# Substitutions in an antibody Fv directed at GldC

An arginine on a helix of GldC, a gliding motility protein from Bacteroidota, was a gathering point for the heavy chain of this antibody Fv. In the starting design, a tyrosine lay against it, asparagine side chains hydrogen-bonded to its backbone, and the backbone of CDR-H1 bonded to it as well.

Target sequence: MKTSEINFKVTVDENHLPIKIEWSAPDSGEQSECKSVMISLWDAKENNTLRIDLWTKEMTVDEMKKFFHQNIMTLTDTYVRATNDNTTADAVRTFFAQVGKDIGVLK

Starting Fv: VH: QVQLVQSGAEVKKPGASVKVSCKAFGYTFNNSYMHWVRQAPGQGLEWVGWINFFNGNTNYAQKFQGRVTMTRDTSISTAYMELSRLRSDDTAVYYCAREKLFHIYRLIWGQGTMVTVSS VL: DIQMTQSPSSVSASVGDRVTIACRASESVEFALNWYQQRPGKAPQLLIYAADNLDSGVPSRFSGSGSGTDFTLTINSLQPEDFATYYCQQLFSTPSTFGGGTKLEIK

Backbone model:
Amino acid sequence: MKTSEINFKVTVDENHLPIKIEWSAPDSGEQSECKSVMISLWDAKENNTLRIDLWTKEMTVDEMKKFFHQNIMTLTDTYVRATNDNTTADAVRTFFAQVGKDIGVLK
Amino acid sequence: QVQLVQSGAEVKKPGASVKVSCKAFGYTFNNSYMHWVRQAPGQGLEWVGWINFFNGNTNYAQKFQGRVTMTRDTSISTAYMELSRLRSDDTAVYYCAREKLFHIYRLIWGQGTMVTVSS
Amino acid sequence: DIQMTQSPSSVSASVGDRVTIACRASESVEFALNWYQQRPGKAPQLLIYAADNLDSGVPSRFSGSGSGTDFTLTINSLQPEDFATYYCQQLFSTPSTFGGGTKLEIK
Repeated sequence: MKTSEINFKVTVDENHLPIKIEWSAPDSGEQSECKSVMISLWDAKENNTLRIDLWTKEMTVDEMKKFFHQNIMTLTDTYVRATNDNTTADAVRTFFAQVGKDIGVLK
Repeated sequence: QVQLVQSGAEVKKPGASVKVSCKAFGYTFNNSYMHWVRQAPGQGLEWVGWINFFNGNTNYAQKFQGRVTMTRDTSISTAYMELSRLRSDDTAVYYCAREKLFHIYRLIWGQGTMVTVSS
Repeated sequence: DIQMTQSPSSVSASVGDRVTIACRASESVEFALNWYQQRPGKAPQLLIYAADNLDSGVPSRFSGSGSGTDFTLTINSLQPEDFATYYCQQLFSTPSTFGGGTKLEIK
């Protein structure tokens, strides 16, 4: 049995607004800064989704649009890996391809 | 990071089968696909399929349906690709590839396994 | 199946030139597009993943752009080691598919 850590550090200003978000995975040797983090947790006791969604003051609207669109697409990929439900995934991908064009993240 | 090490070169006759292994070394989680890609001499790259390390589900290119079987052993972090009823045009280098942890679409490739099919 | 069309199939250029290679998908692949370099007798090497992200150790003279169906690999100030064959690959849907390759030759 092995335990691995994935860590997030959030620095806030005097108004408690995030100004720096750092993440690290010591076992992989990876660490970096990011402008936004979106974490979804399935709480097994409450059978419910918990979320941690943060972004720094430097995150632009255009960056958030791209991040949002990429999140939907990559979460859909994760869903397929876990469930093998390609029919639902194809519907989501088709719809969000158009959303991506509408919000300007796809050309 | 993860390294993929494949089994050694194989020489086979038409009609035989070949089984190539691909072992992952380093920090990883088994919530990912292992892809298999081949390249015939002087030709381009061709996707063979993938196996889901978590649940063993597979997806094969239509060209290989009925001739390819992909399996994995999660206890030794190893994926296998078996190709049956070999033909001379199956002569190729066979690669495994998987996503680098935390980096979507960023594939790490094995060194390749030459499979030669000749009478 | 999503067809990937590369153009040109070959290009002649001199050291120091700027070269562009196009990859077109028959339907949207979003950002799920990789570029590979393959030197004669060698295995393919990942250059760019997710349309525009350089892999580790790839020189900054390489860049990728595009989204949806139209993608471009650009090499600024061509070096002798860049004469190779280049492939694109979509990872958006199964089966994953590759472009036919672009051979970059010394003029």

Residues are numbered sequentially along each chain, which makes that arginine R81. All structures and binding effects described here were predicted by a model, and experiments might show something different. Each mutant was compared with the parent sequence, meaning the best design up to that point, and replaced it only by ranking higher.

## Heavy-chain K100->R

The K100->R mutant was predicted to bind less tightly than the parent sequence. In CDR-H3, the lysine had formed a salt bridge with target E30. Arginine kept the charge in a longer, broader side chain, but the complex could not be modelled reliably, so the cause remained unclear.

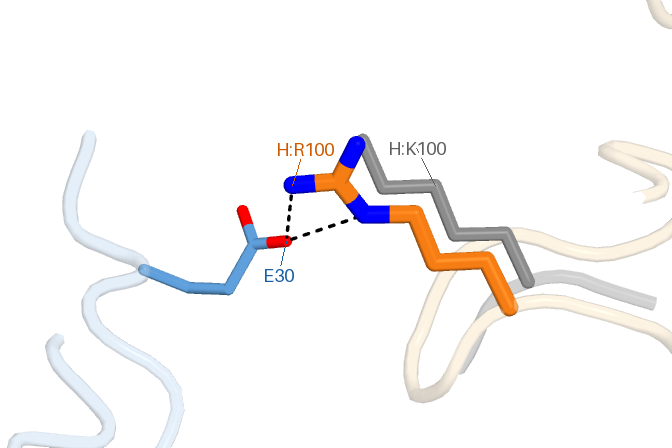
Heavy-chain K100->R near target E30, with the old side chain gray, the new one orange and target residues blue. The close-ups each come from a single predicted structure, whose polar contacts are dashed; the text follows the consensus of the predictions, so the two can differ.

## Light-chain E30->D

With E30->D, binding was expected to increase, and this mutant became the parent sequence. The CDR-L1 glutamate had hydrogen-bonded to target H69 while resting against M73 and L106. Aspartate, one methylene shorter, kept the bond and packed against H69 itself. A more compact fit to the histidine may explain the gain, which came although heavy-chain Y105 lost its hydrogen bond to target D77.

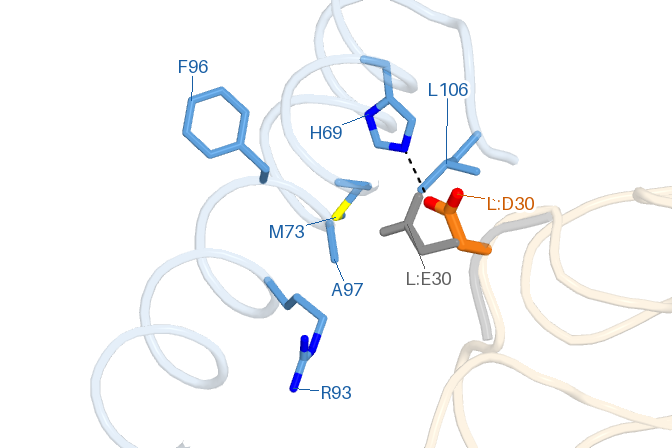
Light-chain E30->D among target residues including H69, M73 and L106.

## Heavy-chain F102->L and light-chain D30->P

The computed affinity of the mutant pairing F102->L with D30->P sank far below that of the parent sequence. Heavy-chain F102 had covered the target strand residues I6, W23 and A25, while light-chain D30 held target H69. Leucine lacks the flat ring, and proline removes the carboxylate and constrains the backbone. No dependable complex emerged, and either substitution could have been responsible.

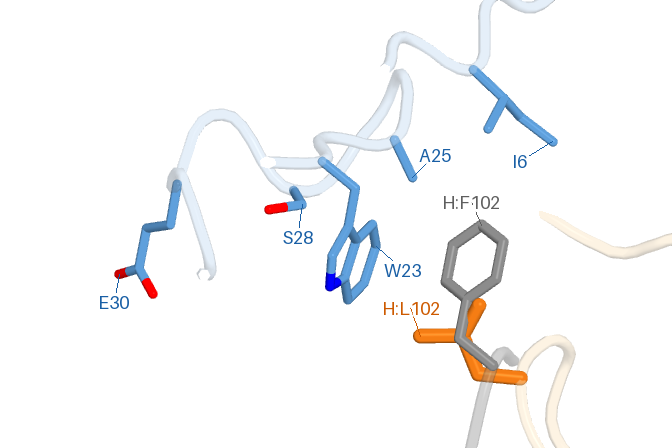
Heavy-chain F102->L beside target I6, W23, A25, S28 and E30.

## Light-chain F31->H

The F31->H mutant was predicted to bind far less tightly. In the parent sequence, this CDR-L1 phenylalanine lay against target K66, V105 and L106. The smaller, more polar histidine ring plausibly suited those aliphatic surfaces poorly, although the mutant's placement was too uncertain to check this.

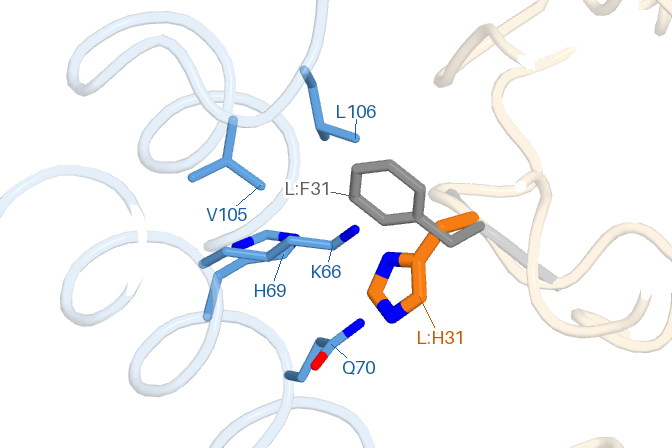
Light-chain F31->H with target K66, H69, Q70, V105 and L106.

## Heavy-chain Y33->A and N57->Y

With Y33->A and N57->Y together, binding was expected to stay about level, and neither was carried forward. Alanine gave up most of the CDR-H1 tyrosine's contact with target R81, while the new tyrosine at 57 settled against target T83 and N84, where asparagine had only grazed N84. Hydrogen bonds from heavy-chain N31 to target R81 and heavy-chain H103 to target E30 disappeared. Gains and losses may have cancelled.

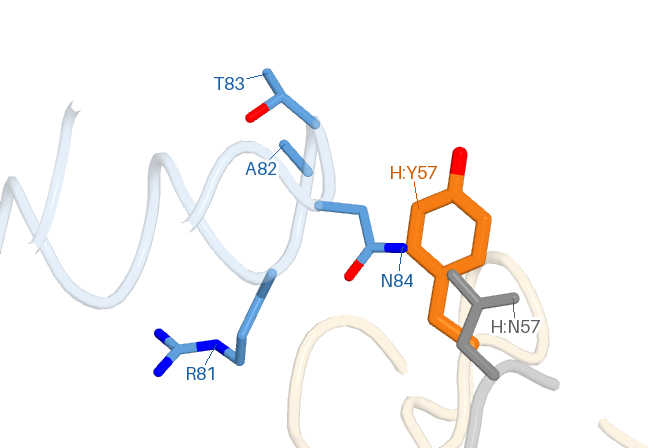
Heavy-chain N57->Y alongside target R81, A82, T83 and N84.

## Heavy-chain N52->R

The modelled affinity of N52->R fell below that of the parent sequence. This CDR-H2 asparagine had hydrogen-bonded to the backbone of target R81. Arginine instead lay along R81 and bonded to target N84 and the V80 backbone, but heavy-chain H103 lost its bond to target E30. Accommodating a long cation beside R81 may have cost more than the added contacts returned.

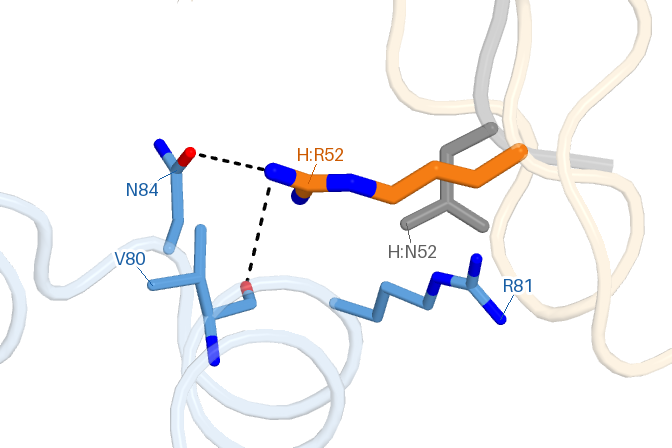
Heavy-chain N52->R with target V80, R81 and N84.

## Light-chain F31->M

The F31->M mutant was predicted to bind less tightly. Methionine met the same target residues as phenylalanine, K66, V105 and L106, and light-chain D30 gained contact with target M73. The contacts alone therefore did not explain the decline, though a flexible chain may fill this site less well than a rigid, nonpolar ring.

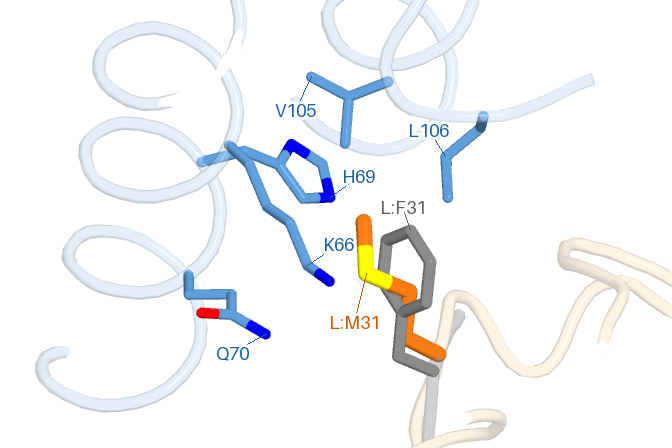
Light-chain F31->M among target K66, H69, Q70, V105 and L106.

## Light-chain D30->G

With D30->G, binding was expected to decrease sharply. Glycine removed the side chain that had bonded to and leaned on target H69, and no trustworthy bound arrangement was found. Losing that anchor while making CDR-L1 more flexible is a possible explanation.

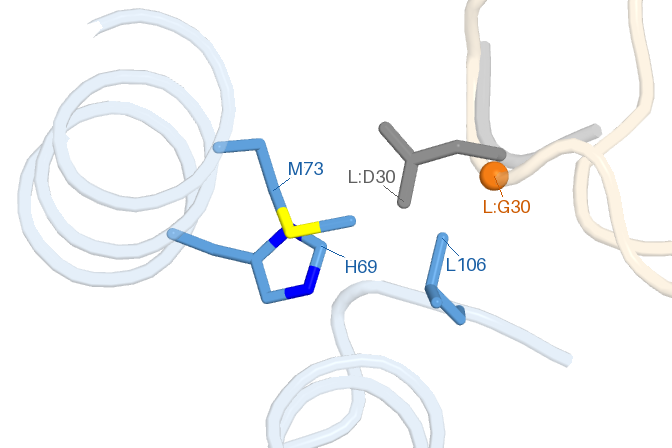
Light-chain D30->G near target H69, M73 and L106.

## Light-chain D30->A

The predicted affinity of D30->A dropped below that of the parent sequence. Alanine touched target M73 and L106 but could not hydrogen-bond to H69. Its nonpolar contacts, and a new bond from heavy-chain Y27 to target S4, apparently did not make up for the carboxylate.

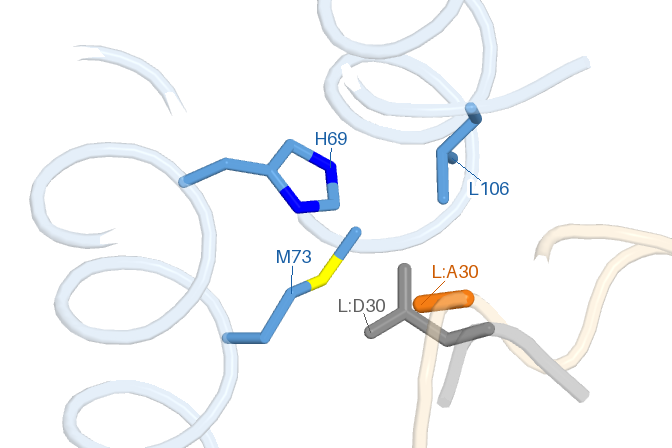
Light-chain D30->A near target H69, M73 and L106.

## Heavy-chain N31->Q and light-chain A32->L

The mutant carrying N31->Q and A32->L was predicted to bind about as well as the parent sequence, which was retained. Heavy-chain position 31 lost its backbone hydrogen bond to target R81, and light-chain position 32 made no lasting contact in either form. Elsewhere, heavy-chain K100 lost its salt bridge, perhaps offset by new packing of heavy-chain Y105 against target T74 and light-chain F31 against target M73.

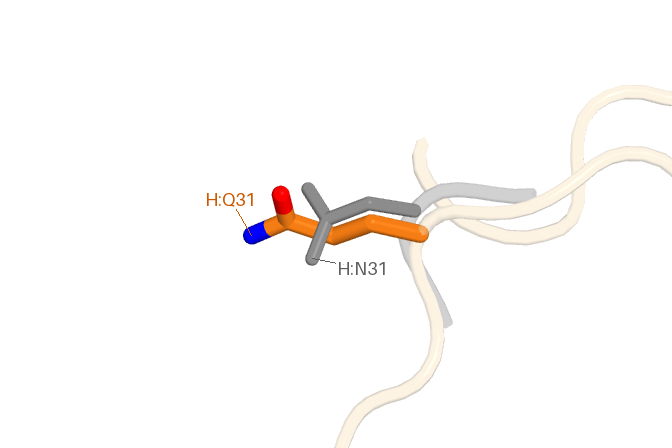
Heavy-chain N31->Q, with no target residue close enough to be drawn.

## Heavy-chain I104->T and Y105->S

With I104->T and Y105->S, binding was expected to decrease. In CDR-H3, isoleucine had rested on target T74 and tyrosine had brushed D77. Threonine only skimmed target R81, serine found no steady partner, and heavy-chain N31 lost its backbone bond to R81. Together, the smaller polar side chains seemed to leave this helix poorly covered.

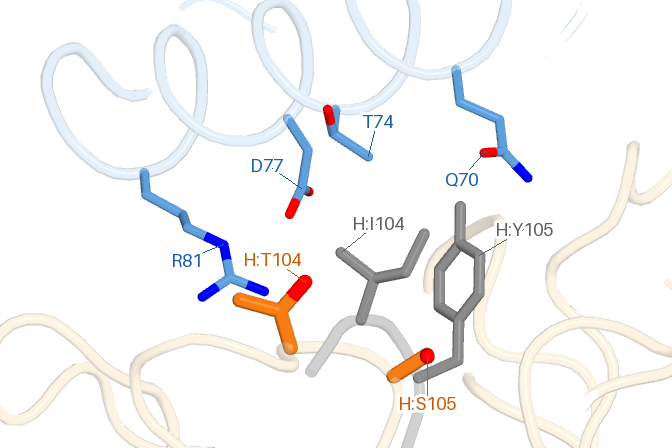
Heavy-chain I104->T and Y105->S with target Q70, T74, D77 and R81.

## Heavy-chain S32->Q

The computed affinity of S32->Q rose above that of the parent sequence, and the substitution was kept. Serine and glutamine at this CDR-H1 position both made only glancing contact with target R81, so the contacts offered no explanation.

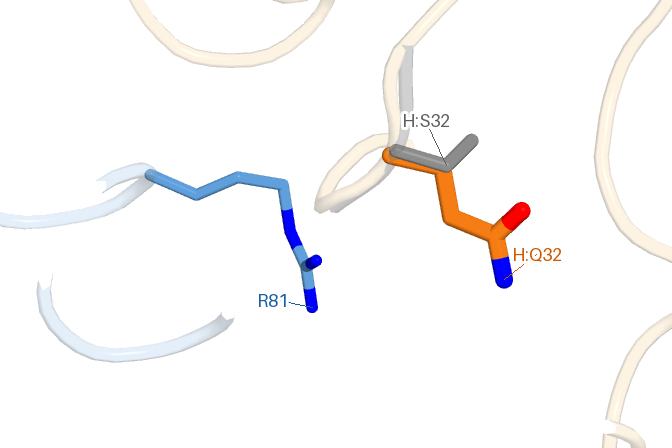
Heavy-chain S32->Q beside target R81.

## Light-chain D30->A in the heavy-chain Q32 background

Made in the new parent sequence, D30->A was again predicted to bind less tightly. Alanine traded the interactions with target H69 for contact with L106. Neighbouring light-chain F31 shifted from target K66, H69 and V105 to Q70 and M73, and heavy-chain Y105 regained its bond to target D77. The same outcome in both backgrounds strengthened the inference that the aspartate's hold on H69 mattered.

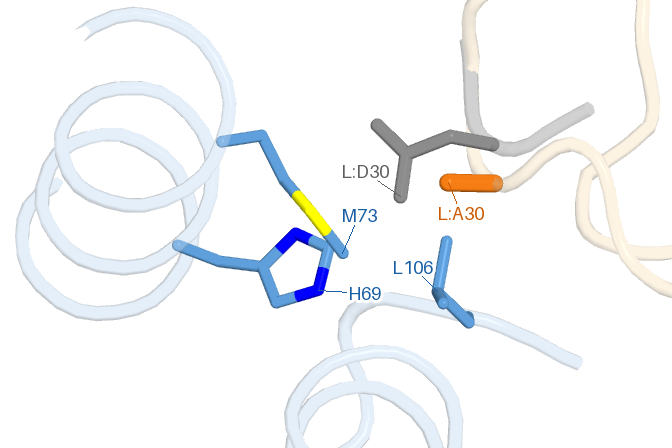
Light-chain D30->A with target H69, M73 and L106.

## Heavy-chain L101->E and I104->P

With L101->E and I104->P, binding was expected to increase, and both entered the parent sequence. Leucine had scarcely reached target E30, whereas glutamate hydrogen-bonded to target S28. Proline preserved the contact with target T74 and may have stiffened CDR-H3. Heavy-chain F102 also gained packing against target E30, as did light-chain D30 against target M73.

Neither substitution was tested alone, so the credit could not be divided. The salt bridge from heavy-chain K100 to target E30 was lost, suggesting that it was dispensable.

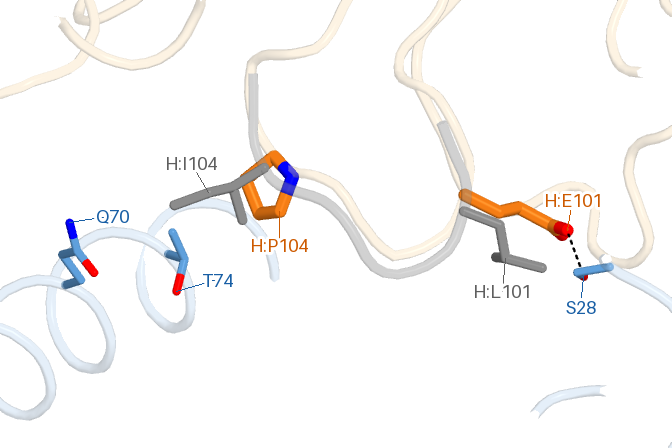
Heavy-chain L101->E and I104->P with target S28, Q70 and T74.

## Heavy-chain P104->L and light-chain F31->Y

The modelled affinity of the mutant combining P104->L and F31->Y fell below that of the parent sequence. Leucine still met target T74. Tyrosine kept the ring's contacts with target K66, V105 and L106 and added a hydrogen bond to the V105 backbone. These contacts did not account for the decline, which might reflect a looser CDR-H3 or the cost of stripping water from a hydroxyl.

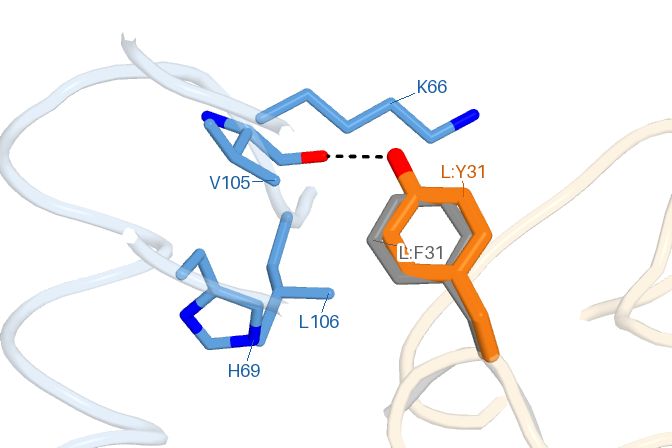
Light-chain F31->Y beside target K66, H69, V105 and L106.

## Heavy-chain Y33->I and light-chain D52->W

The mutant carrying Y33->I and D52->W was predicted to bind more tightly, and it became the parent sequence. Isoleucine maintained the packing against target R81. In CDR-L2, tryptophan gave up a salt bridge with target K66 for a marginal contact with Q70.

Elsewhere, heavy-chain N57 gained a bond to the R81 backbone and packing against target N84, and heavy-chain F29 reached target S4. Heavy-chain N31 lost its bond to R81, and light-chain F31 left K66. The smaller residue at 33 may have let the heavy-chain loops settle closer, but its effect was not isolated.

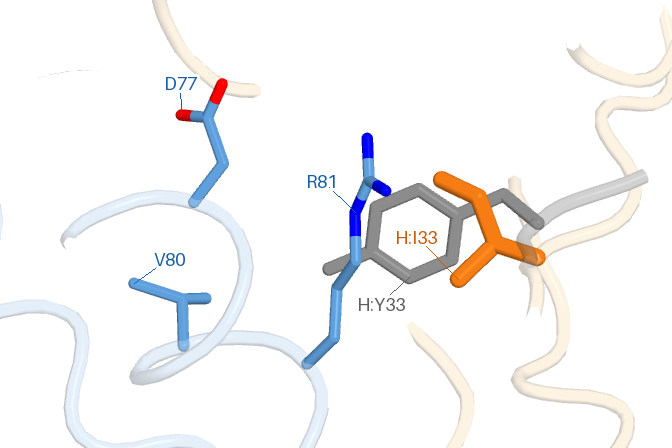
Heavy-chain Y33->I with target D77, V80 and R81.

## Heavy-chain N52->I

With N52->I, binding was expected to stay about level, so asparagine remained. Isoleucine exchanged the hydrogen bond to the target R81 backbone for packing against that residue. The bond thus appeared replaceable, suggesting that the earlier arginine had suffered from its length or charge.

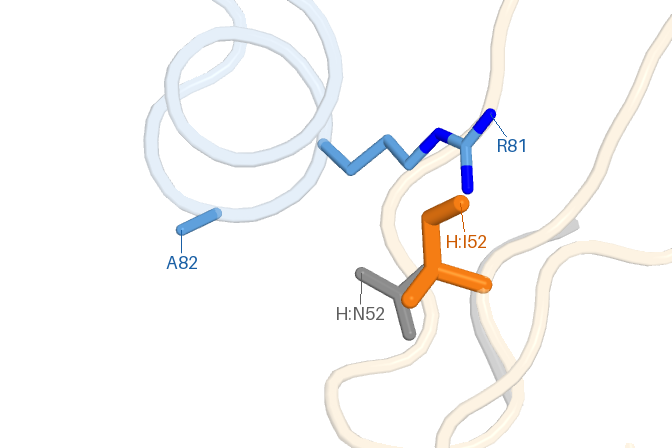
Heavy-chain N52->I beside target R81 and A82.

## Light-chain D30->N and F31->S

The predicted affinity of the mutant pairing D30->N with F31->S sank below that of the parent sequence. Asparagine, similar to aspartate in shape but uncharged, kept contact with target M73 and L106 and lost H69. Serine made no stable contact where phenylalanine had by now rested on target Q70 and M73. Heavy-chain Y105 also lost its packing against target T74. Either substitution could have contributed.

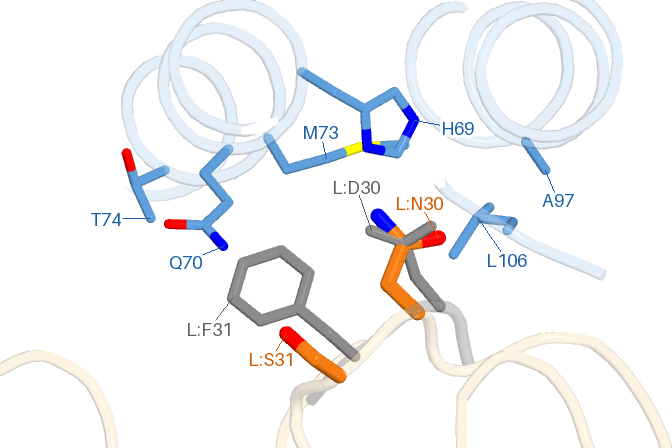
Light-chain D30->N and F31->S among target residues including H69, Q70, M73 and L106.

## The resulting Fv and what GldC favored

The best design carried heavy-chain S32->Q, Y33->I, L101->E and I104->P with light-chain E30->D and D52->W. Its predicted binding ranked far above that of the starting Fv, and its interface was modelled with confidence.

Final Fv: VH: QVQLVQSGAEVKKPGASVKVSCKAFGYTFNNQIMHWVRQAPGQGLEWVGWINFFNGNTNYAQKFQGRVTMTRDTSISTAYMELSRLRSDDTAVYYCAREKEFHPYRLIWGQGTMVTVSS VL: DIQMTQSPSSVSASVGDRVTIACRASESVDFALNWYQQRPGKAPQLLIYAAWNLDSGVPSRFSGSGSGTDFTLTINSLQPEDFATYYCQQLFSTPSTFGGGTKLEIK

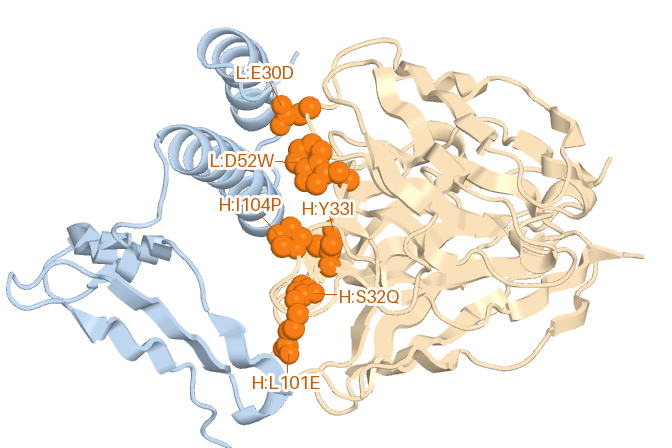
The whole final complex, with the target pale blue, the binder pale orange and side chains that differ from the start as orange spheres.

In the light chain, the predictions most clearly favored a short carboxylate at 30 for target H69 and a nonpolar aromatic ring at 31, which finished against target Q70 and M73. Light-chain F92 and S67, never varied, extended the interface to target R93 and the K107 backbone, respectively.

In heavy-chain CDR-H3, they favored a hydrogen-bond acceptor at 101 for target S28 together with proline at 104 against target T74. The ring of F102 covered target I6, W23 and A25, while H103 and Y105 bonded to target E30 and D77, respectively.

Around target R81, the favored design combined nonpolar packing from heavy-chain I33 and W50, a salt bridge from heavy-chain E99, and bonds to the target backbone from heavy-chain N52, N55 and N57, with isoleucine tolerated at 52. Heavy-chain Q32 was preferred for no evident reason, and light-chain W52 was supported only as part of a pair.

The predictions argued against arginine at heavy-chain 52 or 100, small polar residues at heavy-chain 104 and 105 together, and above all the loss of light-chain D30 or F31. An added hydrogen bond was no assurance of tighter predicted binding.